The starting design is a 66-residue minibinder directed against a glyoxalase-like domain-containing protein from Bacillales.

Target sequence: MRIDHLVVNIDKKYQTDKTAIQSVRNTGLPYEPKWGKGTKGFKASNIWIGNEYLEMIHLLKNDGGGWKAEWVEKYNKGHRGLICLMLDVDDLDKIYEEMIDTNITNPQYLQFKWGLGLFTKTMPWRNSYFPFFEGVPLQIGLQHR

Starting binder sequence: MTISRDDLRALRRAAESDDPSVLEVPVRDADGGSPPRLVRFPFDGGIRELKRMLKAMDILAEALRS

The predicted pose of the binder on its target:
């Protein structure tokens, strides 16, 4: 298992407002939100730190458009900051079987809503998630790209 | 906005295990009534990169405090 990225809940202004974006860039962080990806329900913008990145997220819709439901709930209740450590793995099915006693979730493809929420896009990779850390709104996720 | 620091501290503590190849994570059992347990993640060669990312998160959190 190796780090792929961190998922970070942020306010919309850090993706849309030039002054807010510049305040992040002024720290020396290589922030360029224009090449971030989004769906109908959320928008991602990345800060690359070597081969790893901060995935900064704000919601476009209250249902998150297929974004992870527990993360949508926390975002809508006002959580801002780190929500997930995403790890890259070579064999997600093997790790799921080896770690099933941890209550790791069954590997599932990511699905996102688009076309006014009438259609679902299935992403070409699967994720599994461990339970939240004790006492904080933080999960470890596994992905097999 | 105010970025949570508790989750950063929790992740930083998980990275400070006695074994530098392992991430130790306190998780709650499924029934919610048991004491938390430590789950050990084989984190081969990833601790240095994680610590660098956590430094970047500190910088970001300070920038977003306005």
């Amino acid at each position: 298992m190796r780090i792929d990225h961190l998922v970070v809940n942020i306010d919309k202004k850090y993706q849309t407002d030039k002054t807010a974006i510049q305040s992040v860039r002024n720290t020396g962080l290589p922030y360029e939100p224009k090449w971030g990806k989004g769906t109908k329900g959320f928008k991602a913008s990345n800060i690359w730190i070597g081969n790893e990145y901060l995935e900064m997220i704000h919601l476009l819709k209250n249902d998150g458009g297929g974004w992870k439901a527990e993360w949508v709930e926390k975002y809508n209740k006002g959580h801002r900051g780190l929500i997930c450590l995403m790890l890259d793995v070579d064999d997600l099915d093997k790790i799921y079987e080896e770690m099933i006693d941890t209550n790791i979730t069954n590997p599932q493809y990511l699905q996102f809503k688009w076309g006014l929420g009438l259609f679902t896009k299935t992403m070409p990779w699967r994720n599994s998630y461990f339970p939240f850390f004790e006492g904080v709104p933080l999960q470890i996720g596994l992905q097999h790209r | 906005m105010t970025i949570s620091r508790d989750d950063l501290r929790a992740l930083r503590r998980a990275a400070e295990s006695d074994d530098p190849s392992v991430l130790e994570v306190p998780v709650r059992d499924a029934d919610g009534g048991s004491p938390p347990r430590l789950v050990r993640f084989p984190f081969d060669g990833g601790i240095r990169e994680l610590k660098r990312m956590l430094k970047a998160m500190d910088i970001l959190a300070e920038a977003l405090r306005s």

All structures and binding outcomes described here are computed, and none has been measured.

The binder has two helices and two strands. Its N-terminal loop lies against target I10, D11, Y14, R80 and G81, and helix 1 covers target L82, L85, F133 and V136. The strands meet the target around T102, F130 and E134, while helix 2 crosses a largely hydrophobic surface that includes target L6, V8, L29, I49 and L54. Substitutions always refer to the binder, and each variant is compared with the parent, the leading design at that point.

## Variant 1: D7→Y/L11→V

Both positions lie in helix 1, where D7 grazes target L82 and L138 and L11 rests on target L82 and L85. The variant scores far below the parent. Y7 and V11 both meet target L138, and position 11 loses its former partners. Valine may be too short for them, although the bulky tyrosine could also be responsible.

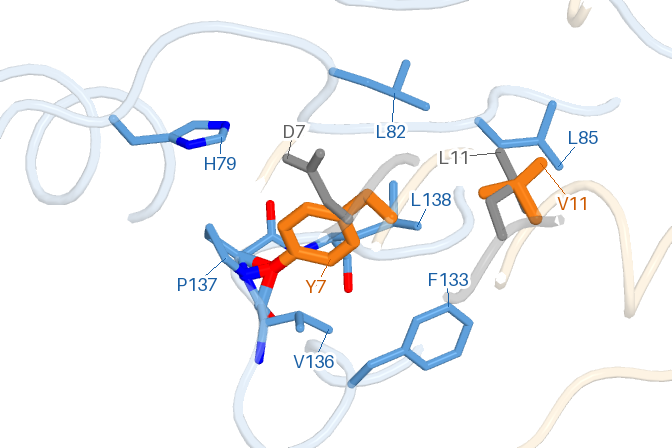
D7→Y/L11→V near target L82, L85 and L138, with old side chains in gray, new ones in orange and target residues in blue. Only one of the repeated predictions is pictured each time, with dashes for its possible hydrogen bonds; the text goes by what most predictions agree on, which may be fewer bonds.

## Variant 2: M1→W/A30→Y/M53→W

Binder M1 contacts target I10, D11, Y14 and R80, loop residue A30 brushes target N103, and M53 in helix 2 nestles among target I3, L6, I49 and E52 to L54. This combination falls far below the parent, with no reliable placement on the target. Any of the large rings could cause crowding, plausibly at the enclosed position 53.

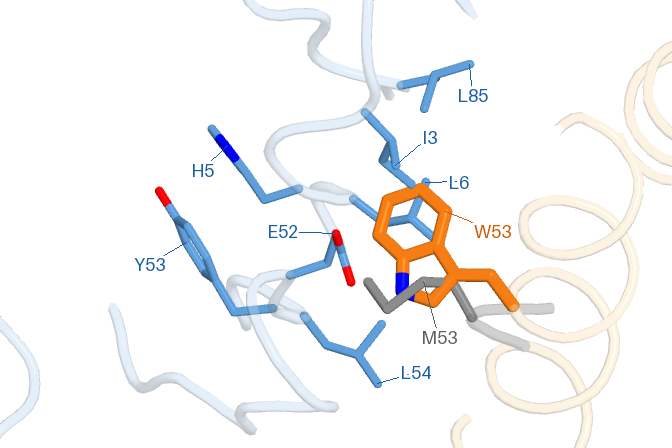
M53→W, overlaid on the parent's pose, among target I3, L6, Y53 and L54.

## Variant 3: L11→Y/E49→H

L11 sits on target L82 and L85, and E49 in helix 2 lies against target E52. The result is far below the parent. Y11 hydrogen-bonds to the backbone of target L85 and Q139, and H49 to target E52, but existing bonds to target R80, D101 and E134 disappear. Accommodating tyrosine may shift the binder.

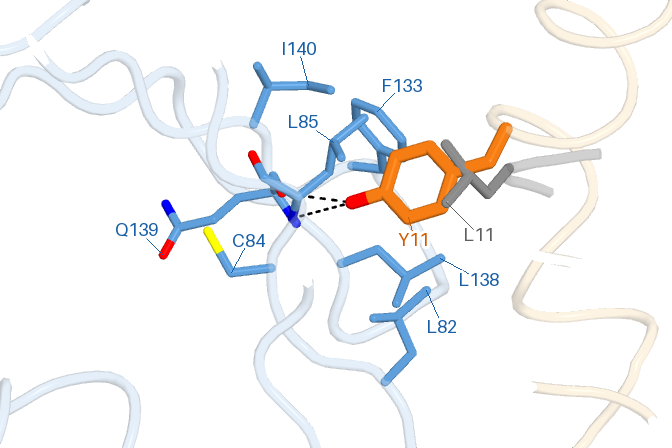
L11→Y beside target L82, L85, F133 and Q139.

## Variant 4: T2→Q/L11→R

T2, in the N-terminal loop, skims target R80, while L11 covers target L82 and L85. The pair scores far below the parent. Q2 finds no stable partner, R11 touches only target L138, and binder M1 leaves target I10, D11 and Y14. A charge in this hydrophobic patch is the likelier problem.

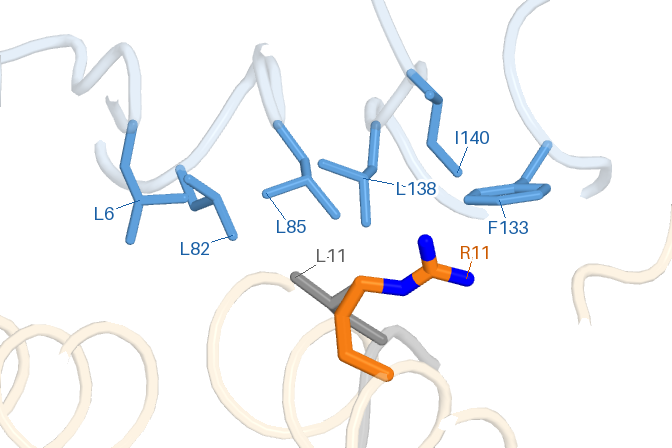
L11→R near target L82, L85 and L138.

## Variant 5: F43→L/A63→L

Loop residue F43 contacts target R2, I3 and L87, and A63 in helix 2 lightly meets target Y14, S23, V24 and T27. The variant scores about level with the parent and is not retained. L43 keeps target I3 and L87, and L63 settles against target S23, V24 and T27. Lost hydrogen bonds to target D101 and E134 may offset the added packing.

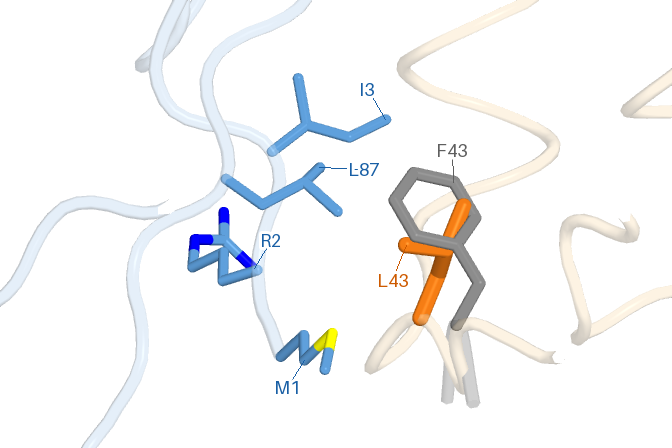
F43→L beside target R2, I3 and L87.

## Variant 6: D6→K/D7→S/M53→L

In helix 1, D6 grazes target V136 and D7 approaches target L82 and L138. M53 occupies the site bordered by target L6, I49 and Y53. This variant scores above the parent and replaces it, carrying all three substitutions forward. S7 hydrogen-bonds to the backbone of target L82 and P137, K6 remains peripheral, and L53 keeps much of the methionine's site while releasing target I3 and L54. A small hydroxyl group probably suits position 7 better than a carboxylate, though its contribution is not isolated.

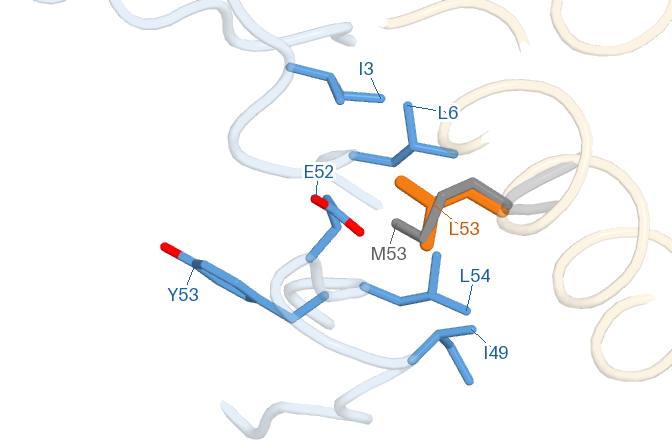
M53→L among target I3, L6, I49, E52, Y53 and L54.

## Variant 7: F41→M/L64→F

F41 in strand 2 touches target M1, M99, F130 and I140, and L64 in helix 2 leans on target Y14. There is little to separate variant and parent, so the parent stays. M41 retains only target M1 and F130, whereas F64 adds target I10. The loss and gain may cancel.

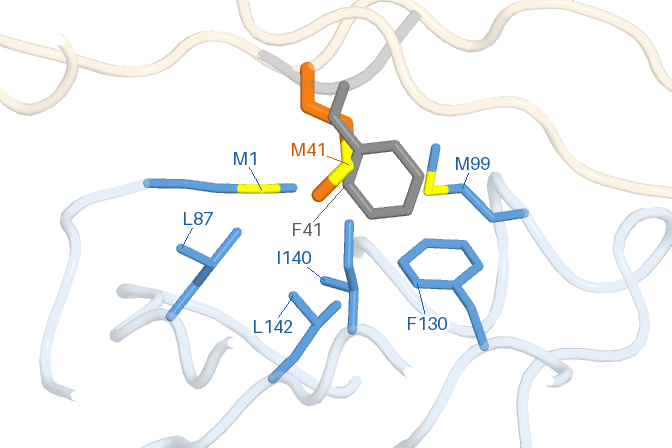
F41→M near target M1, M99, F130 and I140.

## Variant 8: I3→D/R5→A

Binder I3 lies on target R80 and G81, and R5 in helix 1 has no lasting target contact. Together the substitutions score below the parent. D3 moves to target P137, A5 stays unengaged, and binder M1 loses target I10, D11 and Y14. The isoleucine may hold the N-terminal loop in place.

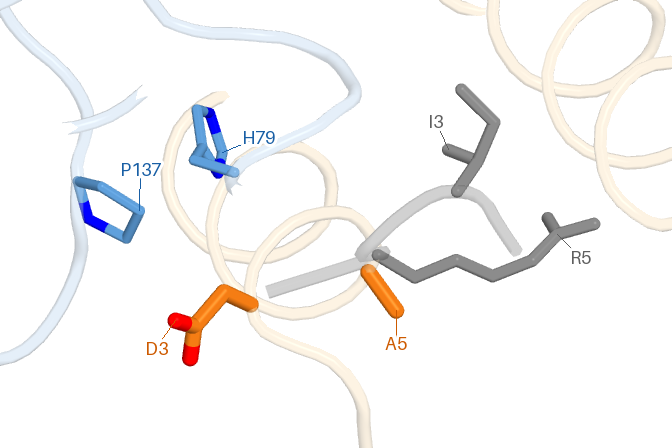
I3→D/R5→A near target H79 and P137, with the parent overlaid on the new pose.

## Variant 9: S7→V/A14→R/E49→D

S7 bonds to the backbone of target L82 and P137, A14 in helix 1 touches target F133, and E49 adjoins target E52. The variant comes in below the parent. V7 makes nonpolar contacts but cannot form the serine's side-chain bonds, R14 hardly reaches target F133, and D49 puts its negative charge close to target E52. Each could contribute.

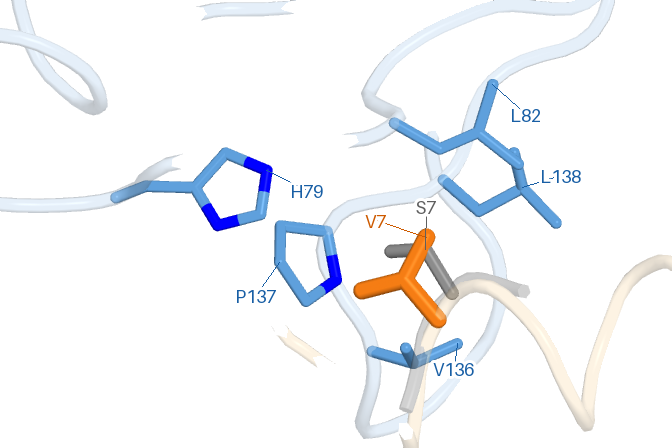
S7→V beside target L82, V136, P137 and L138.

## Variant 10: L11→F/L23→E/A30→V

L11 contacts target L82 and L85, L23 in strand 1 skims target L85 and I140, and A30 is near target N103. The variant scores far below the parent and yields no dependable complex. Extra bulk at position 11 or 30, or a charge beside hydrophobic residues at 23, could be the cause.

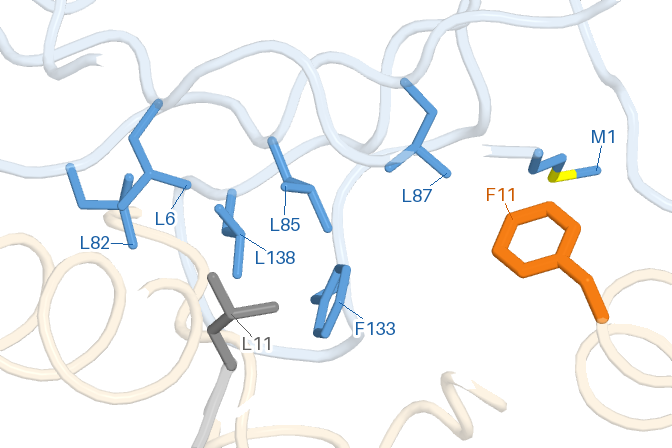
L11→F, overlaid on the parent's pose, near target L82, L85 and F133.

## Variant 11: V25→A/F41→L/P42→A

On the strands, V25 touches target F133, F41 spans target M1, M99, F130 and I140, and P42 meets target M1. These substitutions land far below the parent. A25 nearly loses target F133, L41 keeps only target M1 and F130, and A42 contacts target L87. Since M41 had the same reduced contacts in variant 7 without an overall penalty, the changes at 25 and 42 may matter here.

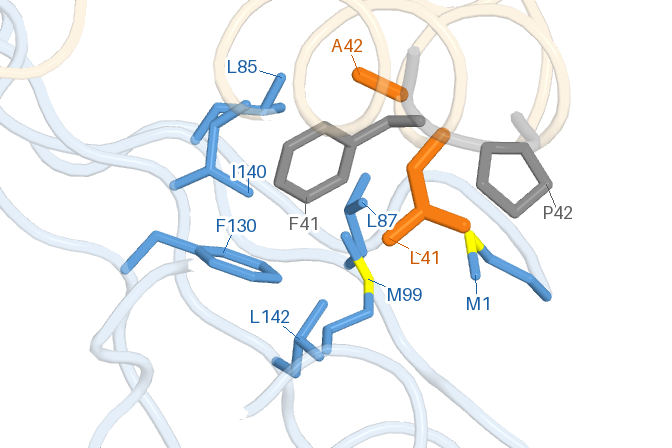
F41→L/P42→A near target M1, L87, F130 and I140.

## Variant 12: I3→D/V39→T

Binder I3 contacts target R80 and G81, and V39 in strand 2 rests on target T102. The outcome is below the parent. T39 makes only marginal contact, D3 again shifts to target P137, and binder M1 again loses target I10, D11 and Y14. The repetition of variant 8's pattern points to the shared aspartate.

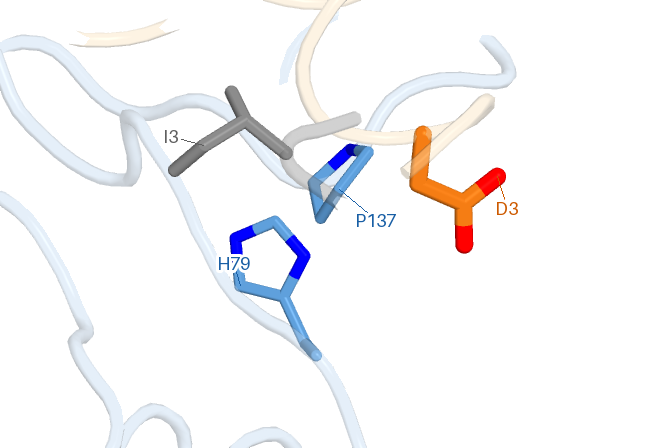
I3→D near target H79 and P137, with the parent overlaid on the new pose.

## Variant 13: M1→H/S7→Y/P26→W

Binder M1 reaches target I10, D11, Y14 and R80, S7 bonds to target L82 and P137, and P26 in strand 1 touches target F133 and bonds to E134. The trio scores below the parent. H1 contacts target G78 and R80, W26 keeps only the backbone bond, and Y7 lacks the serine's hydrogen bonds. Binder L11 also leaves target L82 and L85, suggesting that tyrosine displaces helix 1.

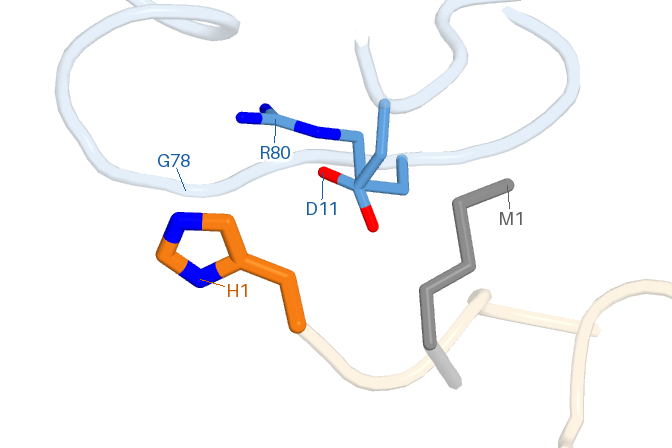
M1→H near target D11, G78 and R80, with the parent overlaid on the new pose.

## Variant 14: M1→N/L53→M

Binder M1 lies against target I10, D11, Y14 and R80, and L53 against target L6, I49, E52 and Y53. The variant scores on a par with the parent, which is kept. N1 retains only target R80, while M53 regains target I3 and L54. Unless these effects cancel, the methionine at position 1 is dispensable and variant 6 owed its gain mainly to helix 1.

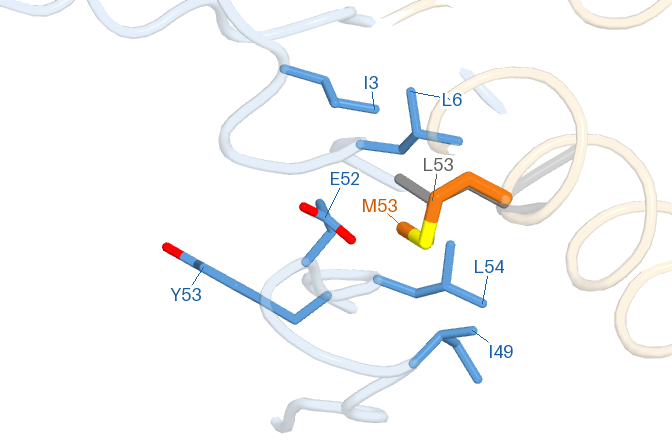
L53→M among target I3, L6, I49, Y53 and L54.

## Variant 15: V27→I/F43→L

V27 in strand 1 has no consistent partner, and F43 contacts target I3 and L87. Scoring above the parent, this variant becomes the new parent with both substitutions. I27 reaches target T102 and F130, L43 preserves the phenylalanine's contacts, and binder P42 gains a backbone bond to target M1. Because F43→L brought no net gain in variant 5, the longer side chain at 27 is the likelier contributor, although the backgrounds differ.

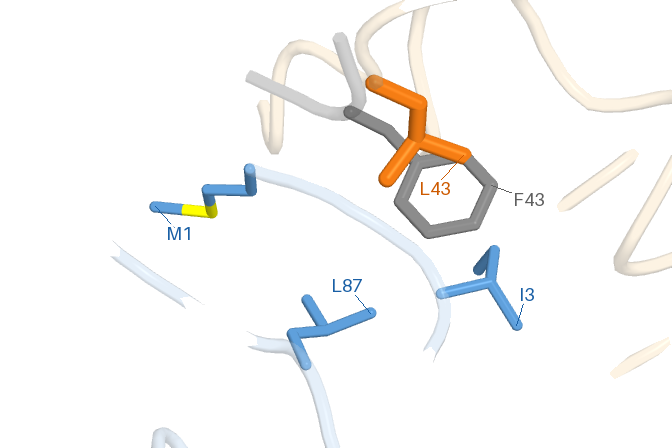
F43→L beside target M1, I3 and L87.

## Variant 16: D44→P/E49→D/L50→Q

Loop residue D44 forms a backbone hydrogen bond with target M1. In helix 2, E49 touches target I3 and E52, and L50 touches target I3 and L85. The variant drops far below the parent. P44 loses the bond, consistent with proline's lack of an amide hydrogen, D49 disengages, and Q50 only grazes target I3. Together they probably loosen the hold on the target's N-terminus.

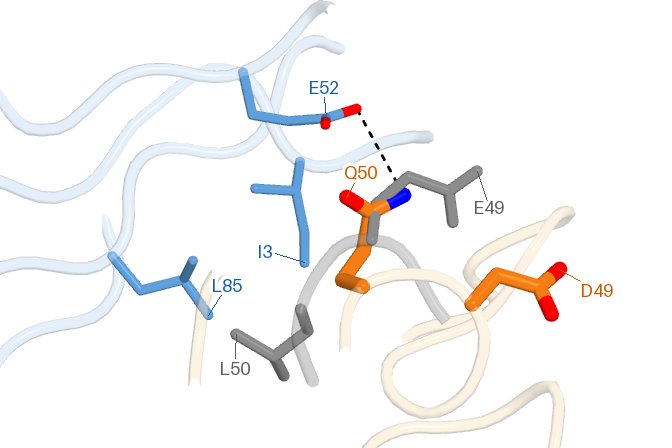
E49→D/L50→Q near target I3, E52 and L85.

## Variant 17: L50→E/A56→E

In helix 2, L50 rests on target I3 and L85, and A56 on target I49. The pair scores far below the parent, and its position on the target is uncertain. Both substitutions would put carboxylates against hydrophobic side chains, where shedding water is likely to be costly.

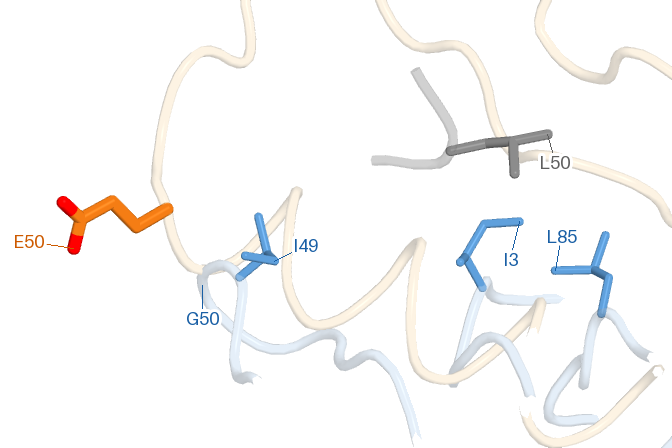
L50→E, overlaid on the parent's pose, near target I3, I49 and L85.

## Variant 18: A10→E/I59→F/A63→G

A10 in helix 1 contacts target F133 and V136. In helix 2, I59 contacts target T27 and L29, and A63 brushes target S23, V24 and T27. The variant scores much like the parent and is not adopted. E10 keeps both partners, while F59 and G63 make only light contact. These sites may be exposed enough to tolerate change.

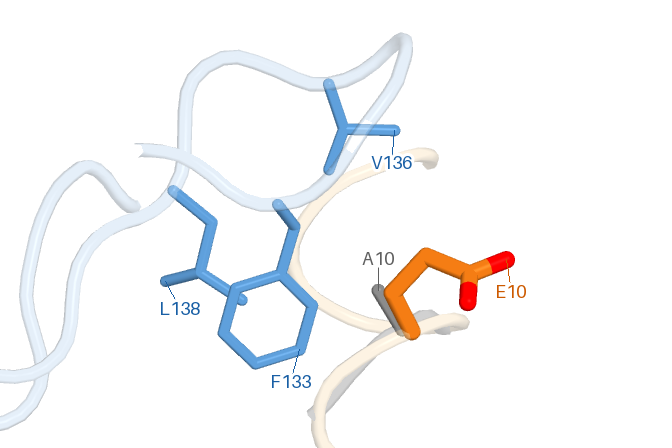
A10→E beside target F133, V136 and L138.

## Variant 19: A30→L/F41→G

A30 bonds to the backbone of target D101 and touches N103, while F41 contacts target M1, L87, F130 and I140. The result lies far below the parent, with no well-defined binding arrangement. Glycine removes a large hydrophobic group and may destabilize strand 2. Leucine may also crowd position 30, as every variant enlarging it fares similarly, though always alongside other substitutions.

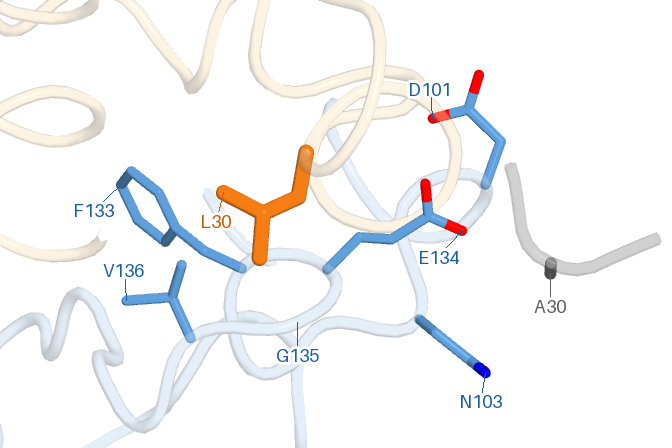
A30→L, overlaid on the parent's pose, near target D101, N103 and E134.

## The final design

Variant 15 is the best design overall. It carries D6→K/D7→S/V27→I/F43→L/M53→L, scores far above the starting design and has a confidently predicted interface.

Final binder sequence: MTISRKSLRALRRAAESDDPSVLEVPIRDADGGSPPRLVRFPLDGGIRELKRLLKAMDILAEALRS

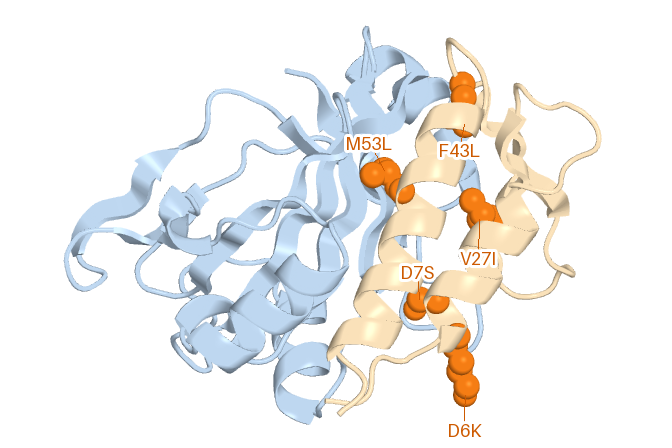
The final complex, with the target in pale blue, the binder in pale orange and side chains that differ from the start as orange spheres.

## What the target favors

The predictions favor a broad hydrophobic interface supported by hydrogen bonds to the target backbone. Since substitutions were always combined, individual preferences remain inferences. In helix 1, these are leucine at 11 against target L82 and L85, and serine at 7 bonding to target L82 and P137. Isoleucine at 3 appears to steady the N-terminal loop.

Along the strands and adjoining loops, the models favor valine at 25 on target F133, isoleucine at 27 reaching target T102 and F130, alanine at 30, and phenylalanine or possibly methionine at 41. Leucine suffices at 43, and position 44 should keep its backbone bond to target M1. Helix 2 suits leucine at 50, leucine or methionine at 53, and alanine at 56. Its M57 and L60 cover target L6, V8, L54 and M56 but were never varied. Positions 10, 59, 63 and 64 appear more permissive.

The predictions disfavor aspartate at 3, valine or tyrosine at 7, every replacement tried at 11, larger residues at 30, glycine at 41, proline at 44, and polar or charged groups on the hydrophobic face of helix 2 at 50 and 56.